# Reading a minibinder's interface with FAD:protein FMN transferase

The starting design is a helical, 84-residue minibinder set against FAD:protein FMN transferase from Cytophagales.

Target sequence: MNNRRKNTIYSIVLLSLVAIVYLYRKNQAVQQQQKQTNTSKTSTDQSTPSANNLTVKVTGTTMGKIVYNVTYLDEKKRDLKPGIDSVLVAFNQSLSTYIPNSEISTFNKGTDALSPTKMFERVFLRSQEIYRTTSGAFDPTISPLINAWGFGFKKAEKGKIAVDSLLQYVGFDKYLKYTDKKITKTKAGIMLDFSAIAKGYAVDVVGEYLVSEGIKDYAVEIGGEVRCQGKNNEGRTWLFGVKDPQYKEKNRSSAFAAIYLDNKGMATSGNYENFYIKDGKKYAHTIDPKTGYPVEHSLLSASVLANDCMTADAYATAFMVMGLEKAKKVLEAQADLEAFLIYADAEGKLQFFATEGAKKYLAK

Starting design: MSEFIQKLVDFMKEKGAKPKAKLLVKFVKKVENGEPFTEEEKEELRDFLTDLMKFLIENGGEFFDPEFRNYARFLIMYLLYLAQ

Backbone model:
Amino acid sequence: MNNRRKNTIYSIVLLSLVAIVYLYRKNQAVQQQQKQTNTSKTSTDQSTPSANNLTVKVTGTTMGKIVYNVTYLDEKKRDLKPGIDSVLVAFNQSLSTYIPNSEISTFNKGTDALSPTKMFERVFLRSQEIYRTTSGAFDPTISPLINAWGFGFKKAEKGKIAVDSLLQYVGFDKYLKYTDKKITKTKAGIMLDFSAIAKGYAVDVVGEYLVSEGIKDYAVEIGGEVRCQGKNNEGRTWLFGVKDPQYKEKNRSSAFAAIYLDNKGMATSGNYENFYIKDGKKYAHTIDPKTGYPVEHSLLSASVLANDCMTADAYATAFMVMGLEKAKKVLEAQADLEAFLIYADAEGKLQFFATEGAKKYLAK
Amino acid sequence: MSEFIQKLVDFMKEKGAKPKAKLLVKFVKKVENGEPFTEEEKEELRDFLTDLMKFLIENGGEFFDPEFRNYARFLIMYLLYLAQ
Repeated sequence: MNNRRKNTIYSIVLLSLVAIVYLYRKNQAVQQQQKQTNTSKTSTDQSTPSANNLTVKVTGTTMGKIVYNVTYLDEKKRDLKPGIDSVLVAFNQSLSTYIPNSEISTFNKGTDALSPTKMFERVFLRSQEIYRTTSGAFDPTISPLINAWGFGFKKAEKGKIAVDSLLQYVGFDKYLKYTDKKITKTKAGIMLDFSAIAKGYAVDVVGEYLVSEGIKDYAVEIGGEVRCQGKNNEGRTWLFGVKDPQYKEKNRSSAFAAIYLDNKGMATSGNYENFYIKDGKKYAHTIDPKTGYPVEHSLLSASVLANDCMTADAYATAFMVMGLEKAKKVLEAQADLEAFLIYADAEGKLQFFATEGAKKYLAK
Repeated sequence: MSEFIQKLVDFMKEKGAKPKAKLLVKFVKKVENGEPFTEEEKEELRDFLTDLMKFLIENGGEFFDPEFRNYARFLIMYLLYLAQ
């Protein structure tokens, strides 16, 4: 692999895997965007004299610099930011590979059995299920391959990537066992990285915290992944997407490129940043955990809707690994999934597929 | 037009892509007006969306925050849906 391709893969992998660096660069871009006043984003948007406005908006950062936006209805108008931040700290102490003493980092350093926390156990067991229903396309042991391709390991010309050697460390069901409330490795050097499922789980953790505080109606967004429950202050479904800055709930036509979610999580995986077609060829930056090489299919973006955001996040990643036709088969088999898929045809033109159940969420 | 669409149009003009910005406005106005696309217009829209995605890949790195990507994703996905 040449240096230019490694640099391209590096940028994609950093956006996918290196949350701290990724967040820092994004915060600089977000700061430029946030200097422009946007009434749809500010929690200081003045309540109008219309009706009982129960809406509370909280914003903050997690995982370094990833911005979150949380909106909920509360008759008490409580500021739940301290609780939101607290559960996100606990989440990161369990699942962040960037915290040296986190639960996952400690597990990755050795061969000792882990008696997992509830958060780690939930993510592990859900990953096991999704690993199996995707026939290994979702594989949280893939990081050695991602690192080799994404960072372009500037091993000198003598240090070329040994895909076959790295594949010996990839295999979630092969190397990770859950028995008697313990997680063990059957081979030293196996690394867990839940980044492909964890951002969706963080969204779910915040949503569950809000419910524990008696909130029935909320919308949570962390780094582009979303989950909602209930209705907005006007009694209508929560809106995500492109809208007029002067958008009024009574005139929803100004929000034409948007998704109205009803008790769903949604997550997206894809190569929007690196979609390019030259001479009918596509350059994929998703690594197949079975081959250890970049995928060669035409799927460019997968947006998945599920009952929780953790599930949506993991399947979106899996679809980008397996490609359009295999993703359709999983969608047929998994009744609780809906999806929007963007792919390129043989001529490199963008094409669209949606499950029937997904179409009802598009703004009309 | 929405604030996102206006920001995208301005960015395209700044990068010297005024013809693409004009096409974007044309398609967005048809959608805002509830006008259906003919089969020929659907093909034109798909070609345009392919070119728009290439443009964003080449020029969008400096605007690459989660919200901009999210809005661009929704826009392209929605217009592709209408082009089916």

The binder's helix 4 lies across the target's strands and loops, from G241 to F352. Helix 3 runs past target Y272, F275, K349 and L350, helix 2 meets target F256, and helix 1 reaches target V242 and P245.

All structures and effects on binding here are computed estimates, untested by experiment. Each trial alters the best design so far and is compared with it.

## The flanking helices and the loop before helix 4

Q: In trial 1, are V31F and R46S predicted to weaken or strengthen the binder's grip?

A: To weaken it greatly. V31 in helix 2 rests against target F256, while R46 in helix 3 only grazes target L350 and Q351. The variant has no reliable placement, so its contacts cannot be read. Phenylalanine may crowd F256, but the two changes cannot be separated.

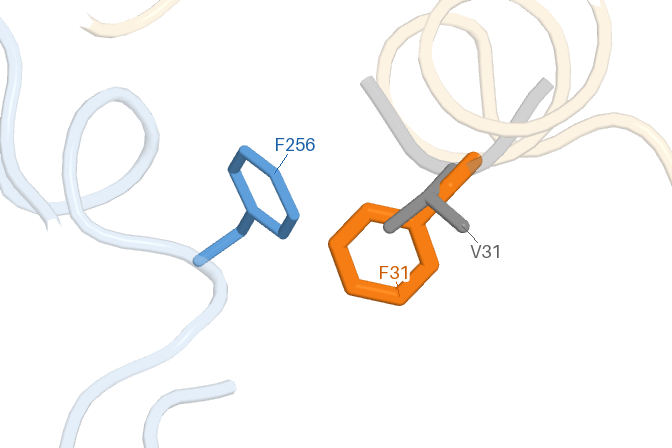
V31F beside target F256, with the variant laid onto the earlier pose, the old side chain gray, the new one orange and target residues blue. Only one of the repeated predictions is pictured each time, with dashes for its possible hydrogen bonds; the text counts only contacts that most of the models share.

Q: Do F64A and R69N, in trial 2, compromise predicted binding?

A: No, it stays about the same. Neither loop position 64 nor helix 4 position 69 holds a steady target contact before or after, which may explain the tolerance. The pose shifts, and binder R73 gains a hydrogen bond to target Y272. Neither change is kept.

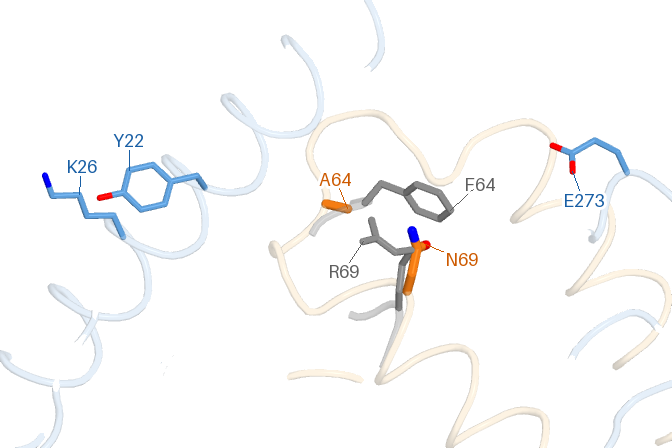
R69N and F64A, shown with target Y22, K26 and E273.

## Helix 4 and the target's strands

Q: Imagine that trial 3 adds only E67Q and Y71E. How does the predicted affinity compare?

A: It is higher, and both changes are carried forward. In helix 4, Q67 loses the glutamate's faint touch with target N69. Y71 lies against target G241 and V242, whereas E71 keeps only V242. As the pose shifts, binder R73 leaves target Y272 and hydrogen-bonds to T268, and binder Y78 leaves target F256. The new polar bond may help, but neither change can be credited alone.

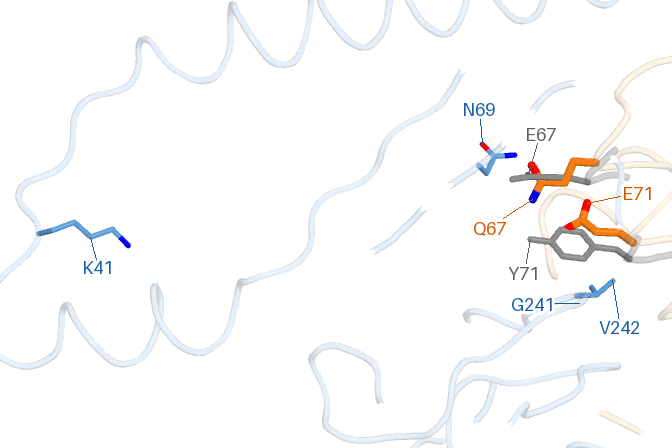
E67Q and Y71E, shown with target K41, N69, G241 and V242.

Q: Is L80V, in trial 4, worth making?

A: Probably not; binding is predicted to fall sharply. L80, late in helix 4, nestles among target I342, L350 and F352. With valine, the model finds no dependable pose. Being shorter and branched near the backbone, valine probably cannot fill this hydrophobic patch, and it also suits a helix less well.

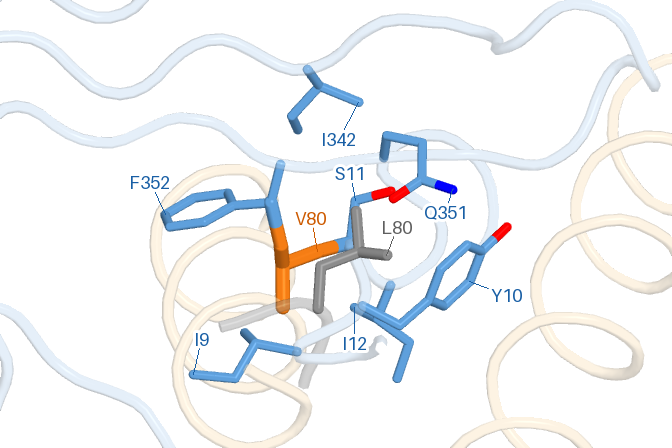
L80V, with target residues including I342, Q351 and F352.

## Helix 3 and the target's F256, Y272 and L350

Q: Is the trial 5 variant, L49F with M53L, predicted to improve on the best design so far?

A: No, it is a large step backward. In helix 3, L49 brushes target L350, and M53 lies against target Y272 and L350. The variant cannot be placed with confidence. Added bulk at 49 or altered shape at 53 could be responsible.

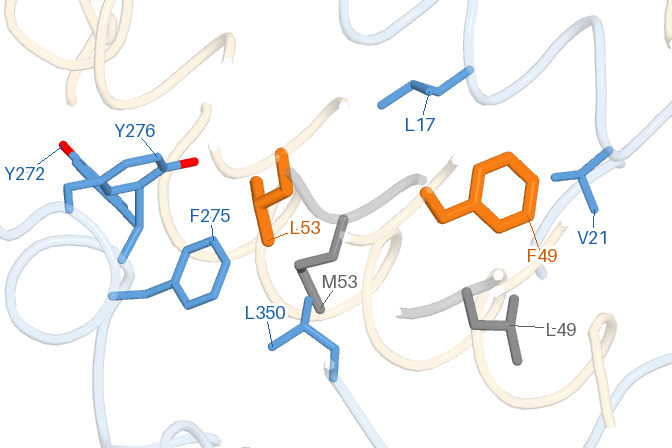
M53L and L49F, with target residues including Y272, F275 and L350.

Q: Do T50I and G61Y, in trial 6, tighten or loosen the modeled grip?

A: They loosen it. T50 in helix 3 touches target K349 and hydrogen-bonds to the backbone of L350. I50 has no hydroxyl for that bond and instead leans on target F275 and L350. Position 61 makes no steady contact either way. In the shifted pose, binder D47 loses its salt bridge to target K349, binder R73 loses its bond to target T268, and binder E62 nears the like-charged target E273. New nonpolar contacts apparently do not make up for this.

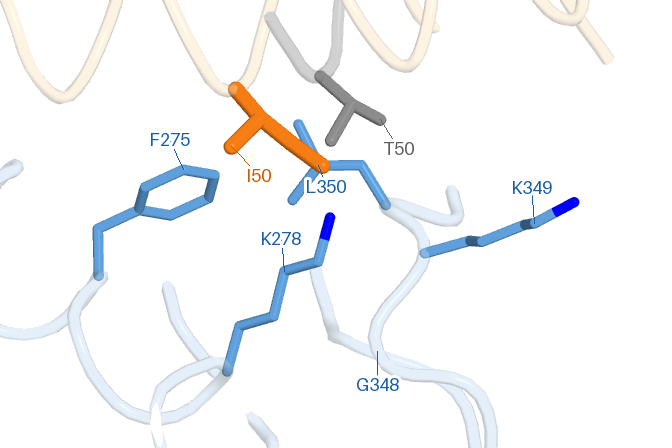
T50I, with target residues including F275, K349 and L350.

Q: In trial 7, do V31A and M53F harm predicted binding?

A: No, it is essentially unchanged. A31 still reaches target F256. F53 keeps methionine's contacts with target Y272 and L350 and adds L300, while a shift in pose returns binder Y78 to F256. A larger hydrophobic side chain seems to fit at 53, but the pair is not kept.

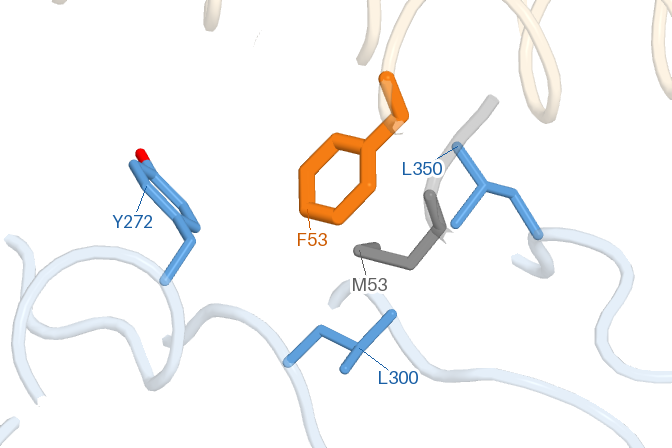
M53F, shown with target Y272, L300 and L350.

Q: Suppose trial 8 pairs V31A with G61T. What affinity is expected?

A: A comparable one, and neither change is kept. A31 again meets target F256, and T61, like the glycine, has no steady partner. The pose shifts, with binder Y78 gaining target F256 but slipping off A363. Position 31 appears to manage with a small side chain.

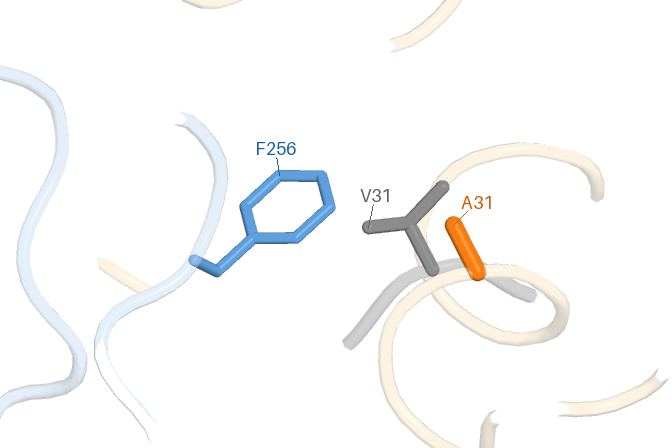
V31A beside target F256.

Q: Are T50I and E58D, in trial 9, worthwhile?

A: Probably not; a large loss of binding is predicted. I50 touches target L350 but gives up threonine's backbone hydrogen bond and its contact with K349. Position 58, also in helix 3, has no steady contact before or after. The pose shifts, and binder R73 again loses its bond to target T268. Both T50I variants fare worse, which suggests that the hydroxyl matters, although neither isolates it.

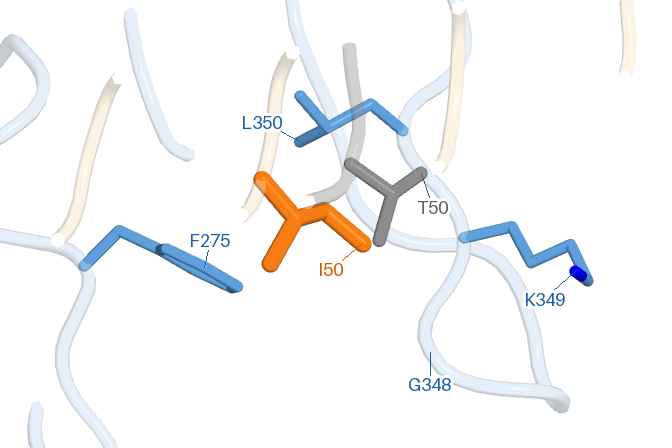
T50I, shown with target F275, G348, K349 and L350.

## Helix 4 and its neighbors, from D244 to Y272

Q: Does trial 10, E71F with Y81D, make a better binder in the model?

A: No, it is a step backward. F71 keeps target V242 and regains G241. Near the end of helix 4, Y81 spans target F352 and L362, while D81 keeps only F352. In the shifted pose, binder R73 swaps target T268 for S301, and binder Y78 loses its hydrogen bond to the backbone of target A363. A short, charged side chain plausibly suits the nonpolar surface by position 81 poorly, though E71F may contribute.

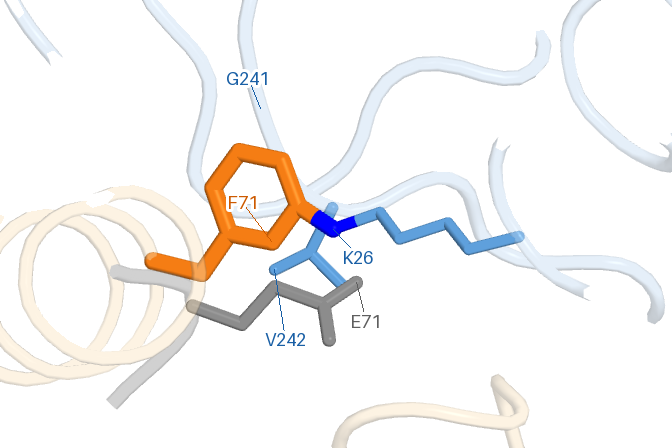
E71F, shown with target K26, G241 and V242.

Q: In trial 11, is F64M expected to weaken or strengthen the grip?

A: To strengthen it, and the change is carried forward. F64, in the loop before helix 4, has no steady target contact, whereas M64 settles against target Y272 as the pose shifts. Methionine's length and flexibility may let it reach a ring that neither phenylalanine nor the alanine of trial 2 engages.

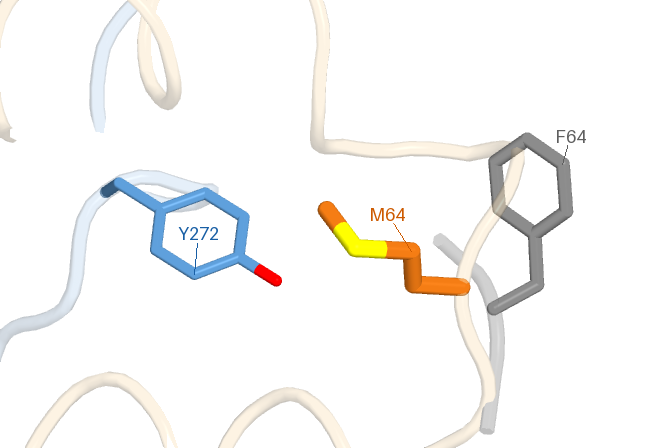
F64M beside target Y272, with the old binder laid onto the new pose.

Q: Is predicted binding compromised by E32R and F74Y in trial 12?

A: No, it is strengthened, and both changes are kept. E32 in helix 2 only skims target F256. R32 lies along F256 and Q246, hydrogen-bonds to Q246 and forms a salt bridge with target D244, an acidic neighbor that suits a positive charge. In helix 4, Y74 keeps phenylalanine's contacts with target G241 and I259 and adds F240 and M266. Binder E71 also gains a hydrogen bond to the backbone of target K243. Either change, or both, could supply the gain.

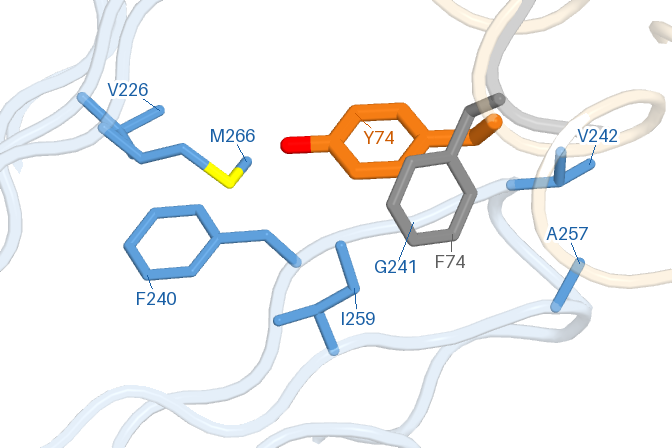
F74Y, with target residues including F240, G241, I259 and M266.

Q: Picture the binder with A72I and Y74I, as in trial 13. How does its modeled affinity compare?

A: It is roughly unchanged, and neither change is kept. In helix 4, I72 rests on target Y272, which alanine hardly reaches. I74 retains target G241 but loses F240, I259 and M266, and binder E71 loses its hold on target V242 and K243. Gains around Y272, including a hydrogen bond from the backbone of binder G60, may offset these losses.

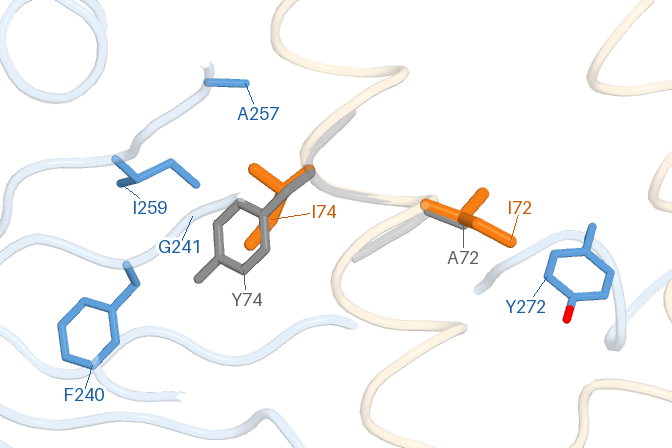
Y74I and A72I with target F240, G241, A257, I259 and Y272, the old binder laid onto the new pose.

Q: Is it worth making V31Y and L56Y in trial 14?

A: Probably not; predicted binding drops steeply. Y31 stays against target F256 and adds a hydrogen bond to the backbone of A257. In helix 3, L56 lies on target Y272, but Y56 meets target I12 and S16 instead. The pose shifts, parting binder I57 from Y272 and binder F4 from target V242. The larger rings may unseat the binder, though their shares are unknown.

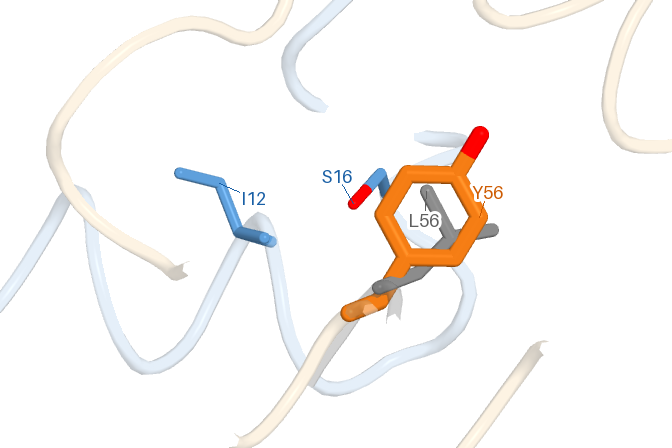
L56Y with target I12 and S16, the old binder laid onto the new pose.

## What this target wants from a binder

The best design comes from trial 12 and carries E32R, F64M, E67Q, Y71E and F74Y. Its interface is modeled with confidence, and it is predicted to bind far better than the start.

Final design: MSEFIQKLVDFMKEKGAKPKAKLLVKFVKKVRNGEPFTEEEKEELRDFLTDLMKFLIENGGEFMDPQFRNEARYLIMYLLYLAQ

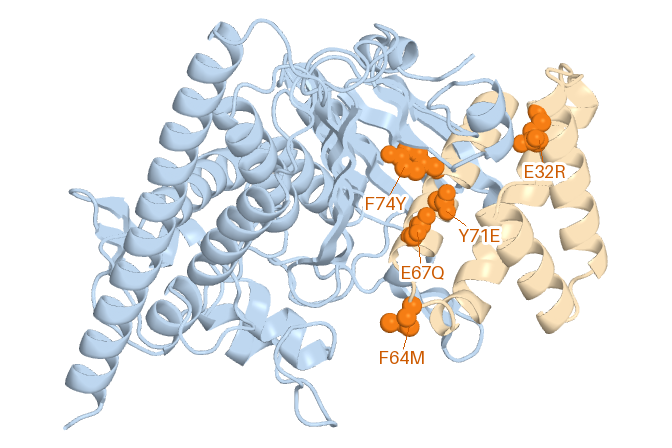
The whole final complex, with the target pale blue, the binder pale orange and side chains that differ from the start as orange spheres.

The predictions favor a hydrophobic face on helix 4. Binder L80, M77 and Y81 cover the patch around target F352, and Y74 sits by target F240, I259 and M266, although isoleucine there is tolerated alongside A72I. Binder M53, L56 and I57 gather around target Y272. Methionine is favored at 64, though its contact with Y272 is not evident in the final model.

The favored polar links join binder R32 to target D244 and Q246, D47 to K349, and R73 to T268. Binder T50, E71 and Y78 hydrogen-bond to the target backbone at L350, K243 and A363, respectively. Valine or alanine suits position 31.

The clearest predicted warning is against shortening L80 to valine. On the weaker evidence of paired changes, the predictions also disfavor aromatic rings at 31 or 56, isoleucine at 50, L49F with M53L, and E71F with Y81D.